The target is a DUF2789 domain-containing protein from an unclassified Pseudomonas.

Target sequence: MDAPIHPFSEIFQQLGLNDDPVEIDRWLTTHGPLDNDVKLVDAPFWTDAQRAFLKENYIADSDWIVMIDQLNVALHEHKD

Starting antibody Fv, with each chain numbered sequentially: VH: EVKLLESGPGLVAPSESLSITCTISGFSSRYYVVSWIRQPPGKGLEWLGVITSKGFRLFNSLFKSRLSITRDNSKSQVFLEMDSLQTDDTAMYYCAKQRGMFSIQYWGQGTSVTVSS VL: EIVMTQSPKFMSTSIGDRVNITCKATQNVGSGLTWYQQKPGQSPQALIFLASKRETGVPARFTGSGSGTDFTLTINNVKSEDLADYFCLQLYGVPFTFGSGTKLEIK

This is the structural model for those sequences.
């Protein structure tokens, strides 16, 4: 059995944001989409603490890497 | 419009490998998350794994030892490979684009794979 | 893994009826649940995401409710085109898991 992945809500908890799935969806809609050339960690709306958490954990051996890359995708997602 | 199309071998001999290509259009080729799902005949759906935009992967532990998922962003393609197929791997295989973490919104039409001698 | 138990397995109903289909999760999945419709010979199509939000183009007679472990898809005023299999999916935790499905037949 694979190790469990951190739920998407736990990333929002770590970032000090409302972690209810409905509120996460609203937050993503409010702050995204980022321009394709804006890196996740460079987005203007992060506090210093939030940016530091993302920088420290957007690495291959982090337990958070899949969730952070999915956050990156969700923030770059454009309406089709 | 978002579209996904699976292309696979149709028939595979027991113990051989499966390769399926998912070609995706109608959205940014850089930022998308793709899951692979299969549906054995007359049975429910099974999630196989996911690949993120930067190529990070998670697999269903039942298939992890036999499964590889890769992507080529320049061609807007995602690839599923599965080794050591047996007859119970016969199924319709789908690729699907995720919408954040809370929806798998867009599905391909599926490609039928039969494992038989 | 999080097991999604769906009931009923089969339901036969009449045009105009109200139908309830349930999914129960073995663990709290918050509102991280999606409902799908799969018509004969077709791939699944998303109906409801985040437990209660309707996908674009889905008729208002489809509604979703619940959170945590107990979820319901309600089909009001059933129409002949609603003949399909219906599945829930939890996307809260890996592996992502589907409910066993409900076959809806129209009398």
């Amino acid at each position: 059995m694979d190790a469990p992945i951190h739920p998407f809500s736990e990333i929002f908890q770590q970032l000090g944001l409302n972690d209810d799935p409905v509120e996460i969806d609203r937050w993503l809609t409010t702050h995204g989409p980022l321009d394709n050339d804006v890196k996740l960690v460079d987005a203007p709306f992060w506090t210093d603490a939030q940016r530091a958490f993302l920088k420290e954990n957007y690495i291959a051996d982090s337990d958070w890497i899949v969730m952070i890359d999915q956050l990156n995708v969700a923030l770059h997602e454009h309406k089709d | 419009e978002v579209k996904l199309l699976e292309s696979g071998p149709g028939l595979v001999a027991p113990s051989e490998s499966l390769s399926i290509t998912c070609t995706i259009s109608g959205f940014s080729s850089r930022y998308y998350v793709v899951s692979w799902i299969r549906q054995p005949p007359g049975k429910g759906l099974e999630w196989l794994g996911v690949i993120t935009s930067k190529g990070f992967r998670l697999f269903n532990s039942l298939f992890k030892s036999r499964l590889s998922i890769t992507r080529d962003n320049s061609k807007s393609q995602v690839f599923l490979e599965m080794d050591s197929l047996q007859t119970d791997d016969t199924a319709m295989y789908y690729c699907a684009k995720q919408r954040g973490m809370f929806s798998i919104q867009y599905w391909g039409q599926g490609t039928s794979v039969t494992v038989s001698s | 893994e999080i097991v999604m138990t769906q009931s009923p397995k089969f339901m036969s109903t009449s045009i105009g009826d109200r139908v309830n289909i349930t999914c129960k999760a073995t663990q709290n999945v918050g509102s991280g649940l999606t409902w799908y419709q799969q018509k004969p010979g077709q791939s699944p199509q998303a109906l409801i995401f985040l437990a209660s939000k309707r996908e674009t183009g889905v008729p208002a007679r489809f509604t979703g409710s619940g959170s945590g472990t107990d979820f319901t898809l309600t089909i009001n005023n059933v129409k002949s085109e609603d003949l399909a299999d219906y599945f829930c999916l939890q996307l809260y935790g890996v592996p992502f898991t589907f409910g066993s499905g409900t076959k809806l037949e129209i009398k």

All structures and binding outcomes here are computer predictions, not measurements.

## Trial 1: heavy 56

Is heavy F56V expected to enhance or reduce affinity? To reduce it greatly. In CDR-H2, Phe56 lies against target Ala60, Ile65 and Asp69. With valine, the complex cannot be modelled confidently, perhaps because the smaller side chain leaves this largely nonpolar patch uncovered.

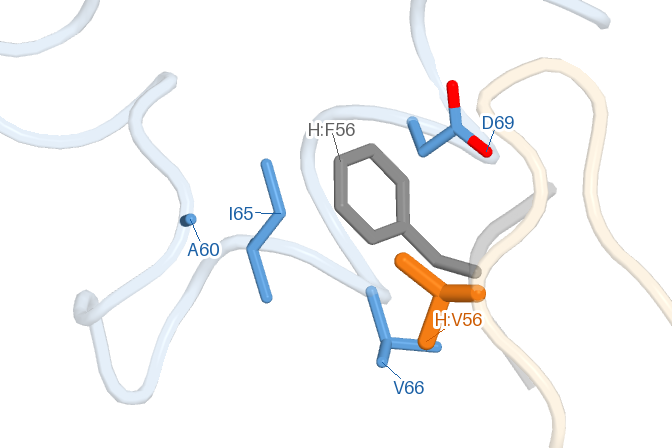
Heavy F56V near target Ala60, Ile65, Val66 and Asp69, with the old side chain gray, the new one orange and the target's residues blue. The close-ups each come from a single predicted structure, whose polar contacts are dashed; the text counts only contacts that most of the models share.

## Trial 2: heavy 59

Tighter or looser predicted binding after heavy F59Y? Much looser. Phe59 in CDR-H2 has no steady contact with the target, yet adding a hydroxyl leaves the binding position uncertain. The contacts do not explain why.

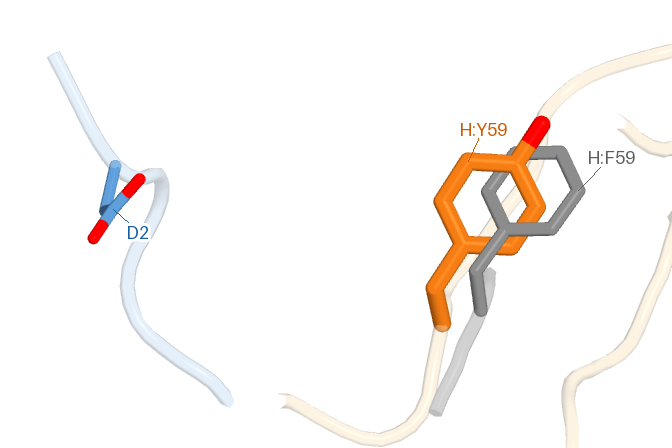
Heavy F59Y with target Asp2.

## Trial 3: heavy 52

Would a heavy T52K variant lose grip on the target? Yes, its predicted grip loosens sharply. Thr52 in CDR-H2 nestles against target Asp69 and hydrogen-bonds to it. Lysine offers a complementary charge, but no reliable complex emerges. It is probably too long for a spot that suits a short hydroxyl-bearing side chain.

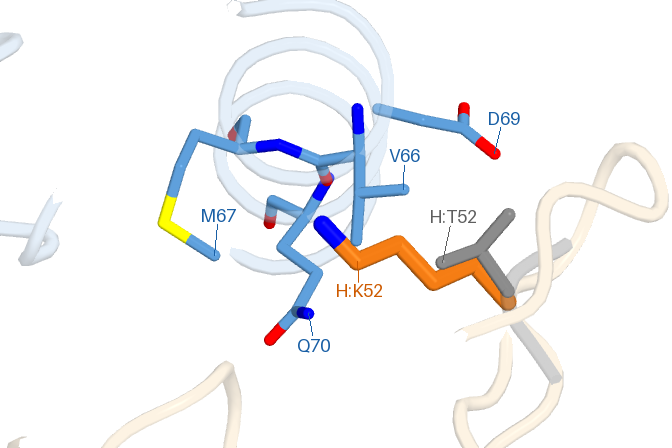
Heavy T52K laid onto the earlier design's pose, near target Val66, Met67, Asp69 and Gln70.

## Trial 4: heavy 28 and 33

Are heavy S28R and V33P together expected to enhance or reduce affinity? To reduce it greatly. In CDR-H1, Ser28 only grazes target Asn36, while Val33 rests on target Val73. The variant's placement is unresolved. Proline could distort the backbone, but the two swaps' effects cannot be separated.

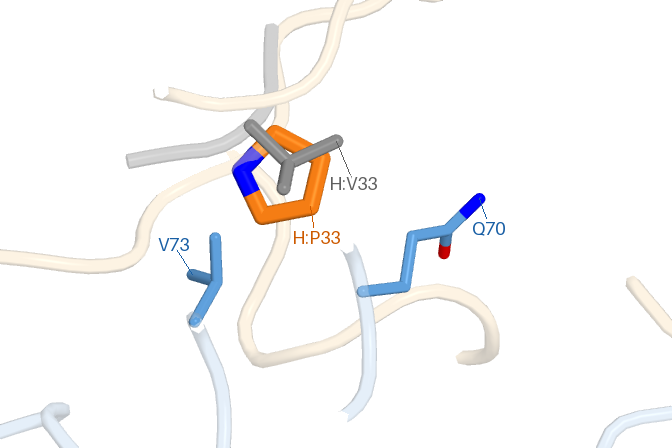
Heavy V33P laid onto the earlier design's pose, near target Gln70 and Val73.

## Trial 5: heavy 31

Tighter or looser predicted binding after heavy Y31N? Far looser. Tyr31 in CDR-H1 hydrogen-bonds to the backbone of target Asn36 and lies against Asn36, Asn72, Val73 and His76. Asparagine yields no convincing fit. It can form hydrogen bonds, but likely lacks the reach to span this surface.

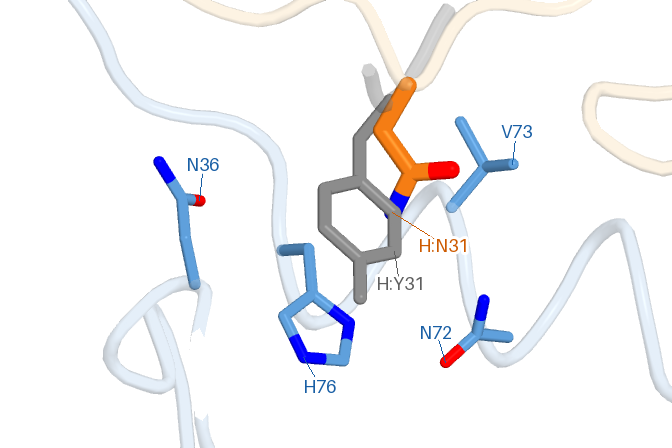
Heavy Y31N near target Asn36, Asn72, Val73 and His76.

## Trial 6: light 50

Would light L50F cost the antibody its grip? Yes, the modelled grip is much weaker. Leu50 in CDR-L2 sits against target Pro21 and Asp25. With phenylalanine, the arrangement becomes uncertain. The rigid ring may crowd this spot, where light Lys53 also forms a salt bridge to target Asp25.

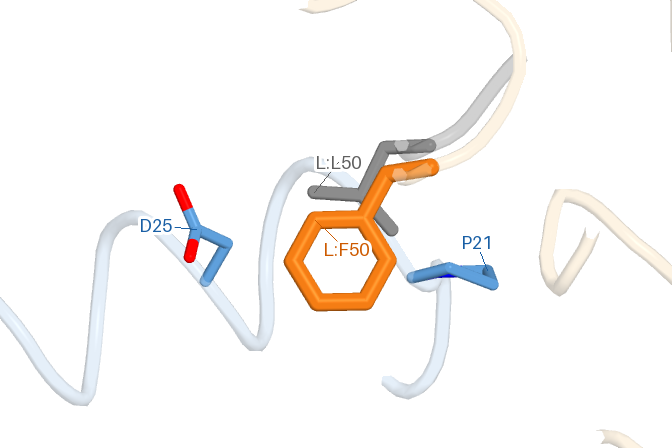
Light L50F laid onto the earlier design's pose, near target Pro21 and Asp25.

## Trial 7: heavy 100

Is heavy G100N expected to enhance or reduce affinity? To reduce it. Gly100 in CDR-H3 brushes target Gln70, Ala74 and Glu77, and the variant has no dependable binding position. The loop may need glycine's small size or backbone freedom.

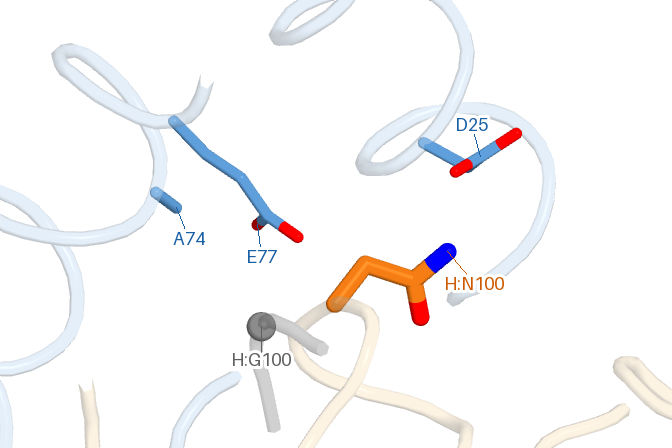
Heavy G100N near target Asp25, Ala74 and Glu77.

## Trial 8: heavy 102

Tighter or looser predicted binding after heavy F102I? Much looser. Phe102 in CDR-H3 presses against target Phe8, Pro21 and Ile24. Isoleucine is also hydrophobic, but gives no trustworthy complex, suggesting that this patch needs the shape of a flat, nonpolar ring.

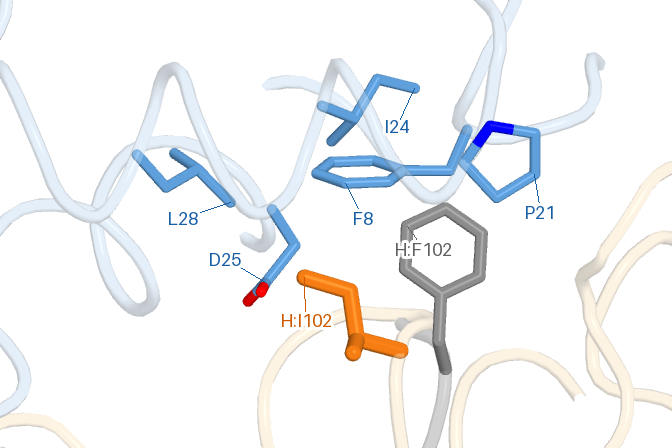
Heavy F102I near target Phe8, Pro21, Ile24, Asp25 and Leu28.

## Trial 9: heavy 54

Would a heavy K54N variant lose grip? Yes, a large loss is predicted. Lys54 in CDR-H2 lies along target Tyr58 and Asp69, and its backbone hydrogen-bonds to Asp69. How the variant sits is unclear. Asparagine could keep a backbone bond, so lysine's length or positive charge probably matters.

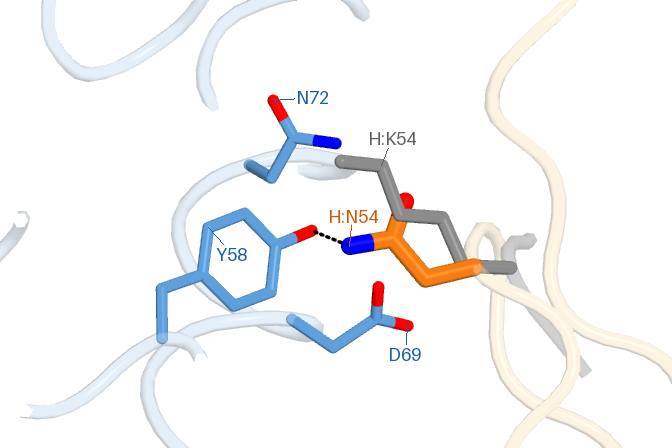
Heavy K54N near target Tyr58, Asp69 and Asn72.

## Trial 10: heavy 101

Is heavy M101L expected to enhance or reduce affinity? To enhance it. Met101 in CDR-H3 contacts target Phe8 and Gln70. Leucine keeps both and adds Leu28, Leu71 and Ala74, so its branched shape seems to fill this hydrophobic hollow better. Light Tyr92 also gains packing and a hydrogen bond with target Ser9. This variant replaces the starting antibody as the working design.

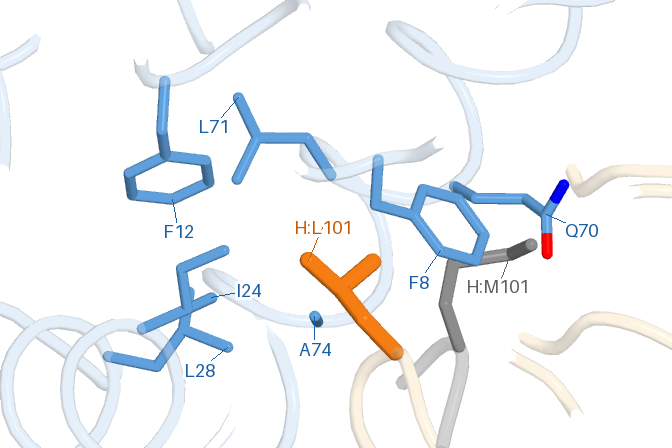
Heavy M101L near target Phe8, Phe12, Ile24, Leu28, Gln70, Leu71 and Ala74.

## Trial 11: heavy 102

Tighter or looser predicted binding after heavy F102Y? Far looser. Phenylalanine meets target Phe8, Pro21 and Ile24, whereas tyrosine leaves the fit unresolved. Its hydroxyl may be too bulky or polar here. Together with the isoleucine result, this suggests that both shape and nonpolar character count.

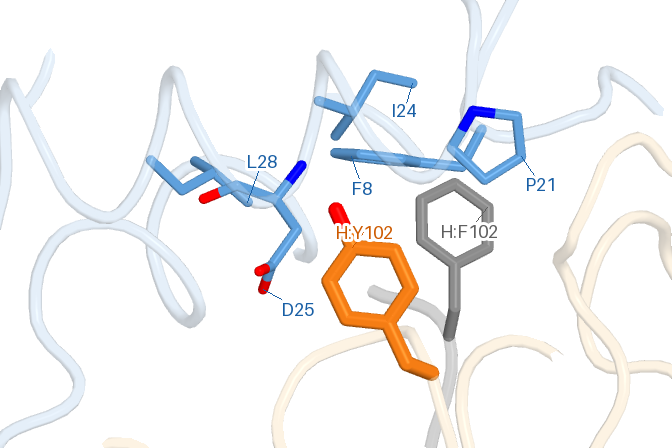
Heavy F102Y near target Phe8, Pro21, Ile24, Asp25 and Leu28.

## Trial 12: light 95

Would light P95E weaken the grip? No, the predicted grip tightens. Neither residue at this CDR-L3 position steadily touches the target, so the effect is presumably indirect, perhaps through a freer loop.

Heavy Ser53 gains a hydrogen bond to target Asp69, heavy Phe56 reaches target Val66, and light Val94 replaces light Tyr92 against target Pro7. Heavy Val33 and Phe102 lose contact with target Gln70 and Phe8, respectively. The swap joins the working design.

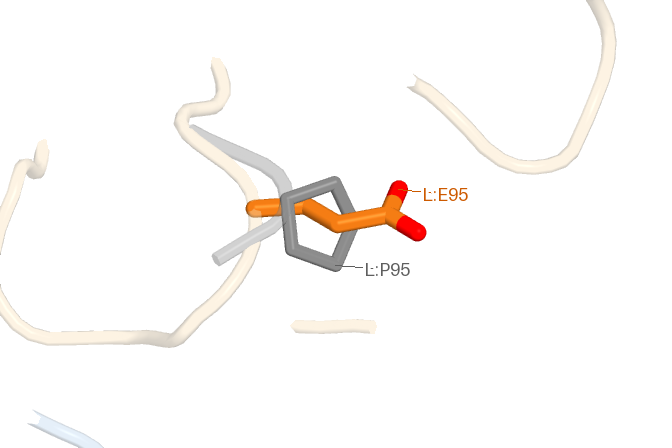
Light P95E, with no target residue close enough to be drawn.

## Trial 13: heavy 55 and 99

Are heavy G55E and R99G together expected to enhance or reduce affinity? To reduce it. Before and after, heavy 55 in CDR-H2 only skims target Asp69, and heavy 99 in CDR-H3 only skims target Glu77. Both swaps make the antibody more negative near acidic residues, a plausible penalty, though neither is tested alone.

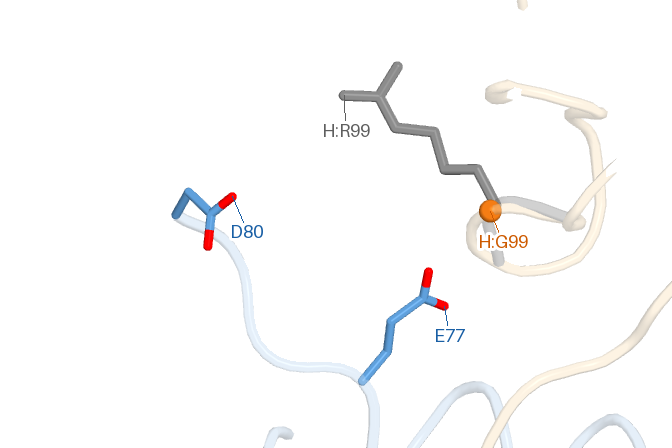
Heavy R99G near target Glu77 and Asp80.

## Trial 14: heavy 32 and 100

Tighter or looser predicted binding after heavy Y32H and G100Y? Looser. Heavy 32 in CDR-H1 grazes target Val73 either way. In the working design, heavy Gly100 makes a backbone hydrogen bond to target Glu77, whereas tyrosine merely brushes target Asp25. Heavy Gln98 loses its hydrogen bond to target Gln70, although heavy Phe102 regains target Phe8. This fits a preference for glycine, but Y32H may contribute.

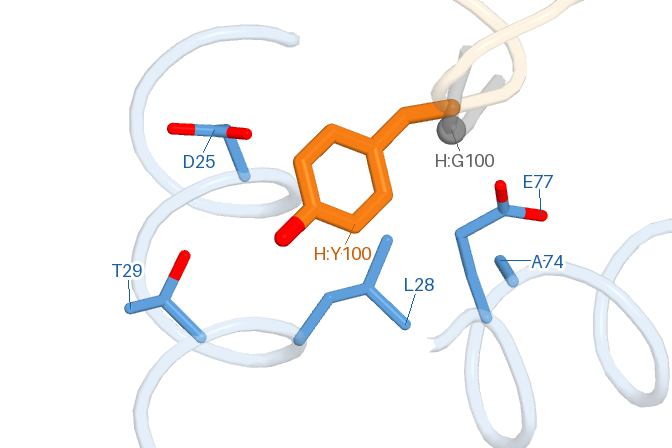
Heavy G100Y near target Asp25, Leu28, Thr29, Ala74 and Glu77.

## Trial 15: heavy 29

Would a heavy S29H variant lose grip? No, its predicted grip stays about the same. Serine and histidine alike make only glancing contact with target Asn36, so this CDR-H1 position seems peripheral. The working design keeps serine.

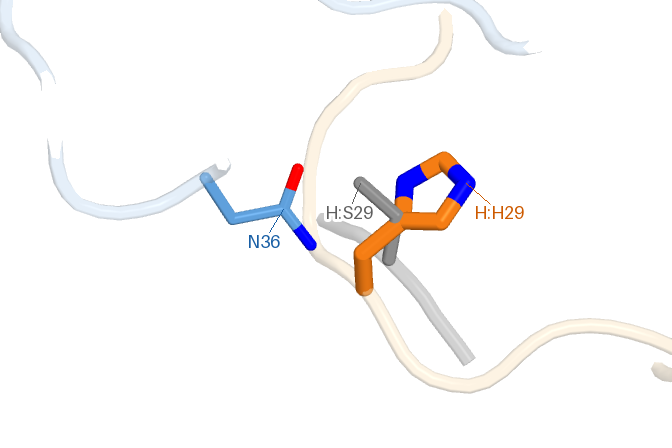
Heavy S29H with target Asn36.

## Trial 16: heavy 31

Is heavy Y31R expected to enhance or reduce affinity? Neither, really. Arginine preserves tyrosine's hydrogen bond to the target Asn36 backbone and its packing against Val73 and His76. Packing against target Asn36 and Asn72 disappears, as does a hydrogen bond from heavy Ser53 to target Asp69. Arginine apparently has the reach that asparagine lacks, but the working design keeps tyrosine.

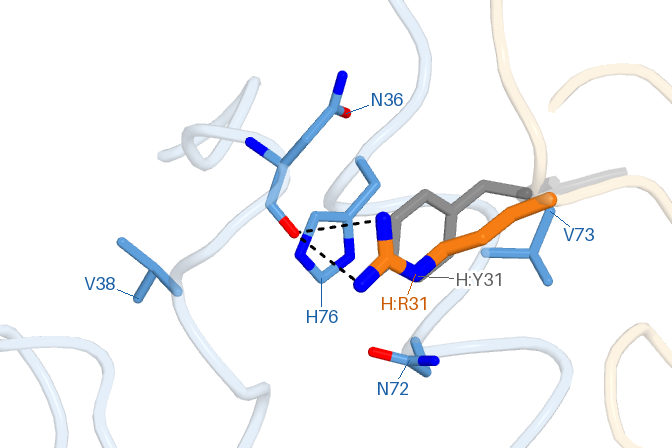
Heavy Y31R near target Asn36, Val38, Asn72, Val73 and His76.

## Trial 17: light 32 and 93

Tighter or looser predicted binding after light G32A and G93T? Tighter. The glycines, in CDR-L1 and CDR-L3, scarcely reach target Pro21 and Pro7. Light Ala32 now rests on Pro21, and light Thr93 on Ile5 and Pro7. These small side chains plausibly fill gaps, though their separate contributions are unknown.

Heavy Val33, heavy Phe102 and light Tyr92 regain target Gln70, Phe8 and Pro7, respectively. Light Tyr92 loses packing on target Ser9 and Pro21, and heavy Phe56 on target Val66. Both swaps enter the working design.

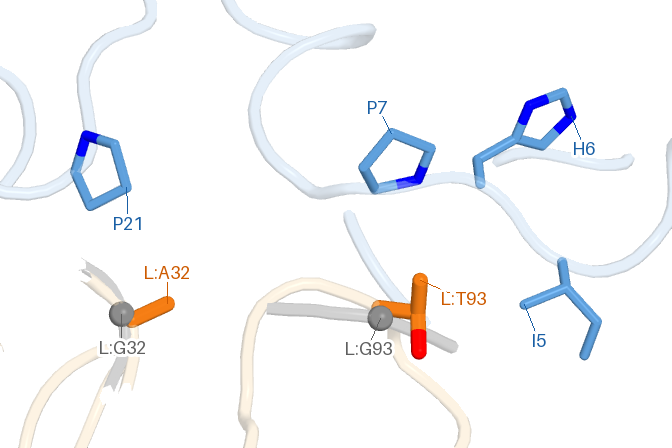
Light G93T and G32A near target Ile5, His6, Pro7 and Pro21.

## Trial 18: heavy 58

Would heavy L58R loosen the grip? No, the modelled grip hardly changes. Leu58 in CDR-H2 sits against target Val66, while arginine only brushes Ala3, Pro4, Ile5, Asp63 and Val66. Light Val94 picks up contact with target Val66, perhaps compensating. Leucine stays.

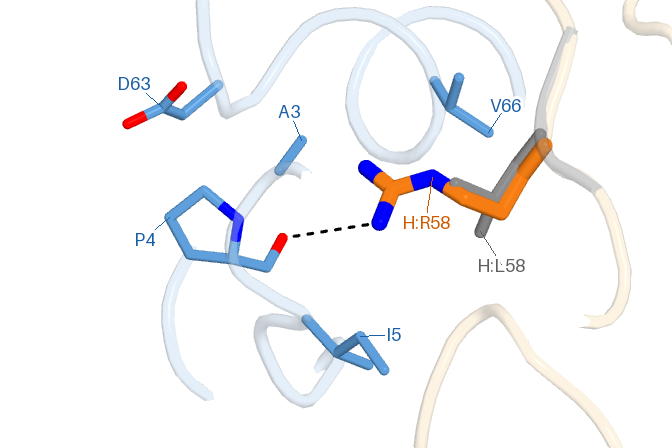
Heavy L58R near target Ala3, Pro4, Ile5, Asp63 and Val66.

## What this target wants

The best design overall comes from trial 17 and carries heavy M101L with light G32A, G93T and P95E. Its interface is modelled confidently, and it is predicted to bind far better than the starting antibody.

Final sequence: VH: EVKLLESGPGLVAPSESLSITCTISGFSSRYYVVSWIRQPPGKGLEWLGVITSKGFRLFNSLFKSRLSITRDNSKSQVFLEMDSLQTDDTAMYYCAKQRGLFSIQYWGQGTSVTVSS VL: EIVMTQSPKFMSTSIGDRVNITCKATQNVGSALTWYQQKPGQSPQALIFLASKRETGVPARFTGSGSGTDFTLTINNVKSEDLADYFCLQLYTVEFTFGSGTKLEIK

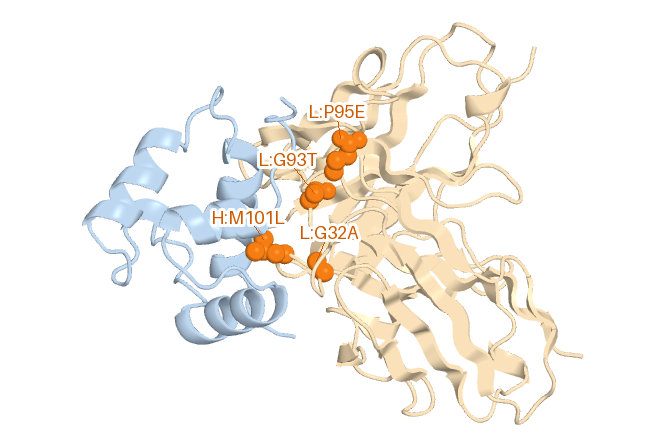
The final complex, with the target pale blue, the binder pale orange and side chains that differ from the start as orange spheres.

The predictions favor a closely fitted hydrophobic core: leucine at heavy 101 against target Phe8, Leu28 and Ala74, and phenylalanine at heavy 102 against target Phe8, Pro21 and Ile24. Around target Asp69, they favor a short hydrogen-bonding threonine at heavy 52, a long lysine at heavy 54 and a phenylalanine ring at heavy 56. Heavy 31 appears to need a long side chain, tyrosine or arginine, that can hydrogen-bond to the target Asn36 backbone.

In the light chain, they favor leucine at 50, glutamate over proline at 95, and the pairing of Ala32 and Thr93 against target Pro21, Ile5 and Pro7. Salt bridges from heavy Lys97 to target Glu77 and light Lys53 to target Asp25 persist, though neither is tested directly.

The predictions argue against shortening heavy 31, 54 or 56, enlarging heavy 52, heavy 100 or light 50, and possibly adding negative charge near the target's acidic residues. Heavy 29 and 58 tolerate the swaps tried, but even an added hydroxyl at heavy 59 or 102 is best avoided.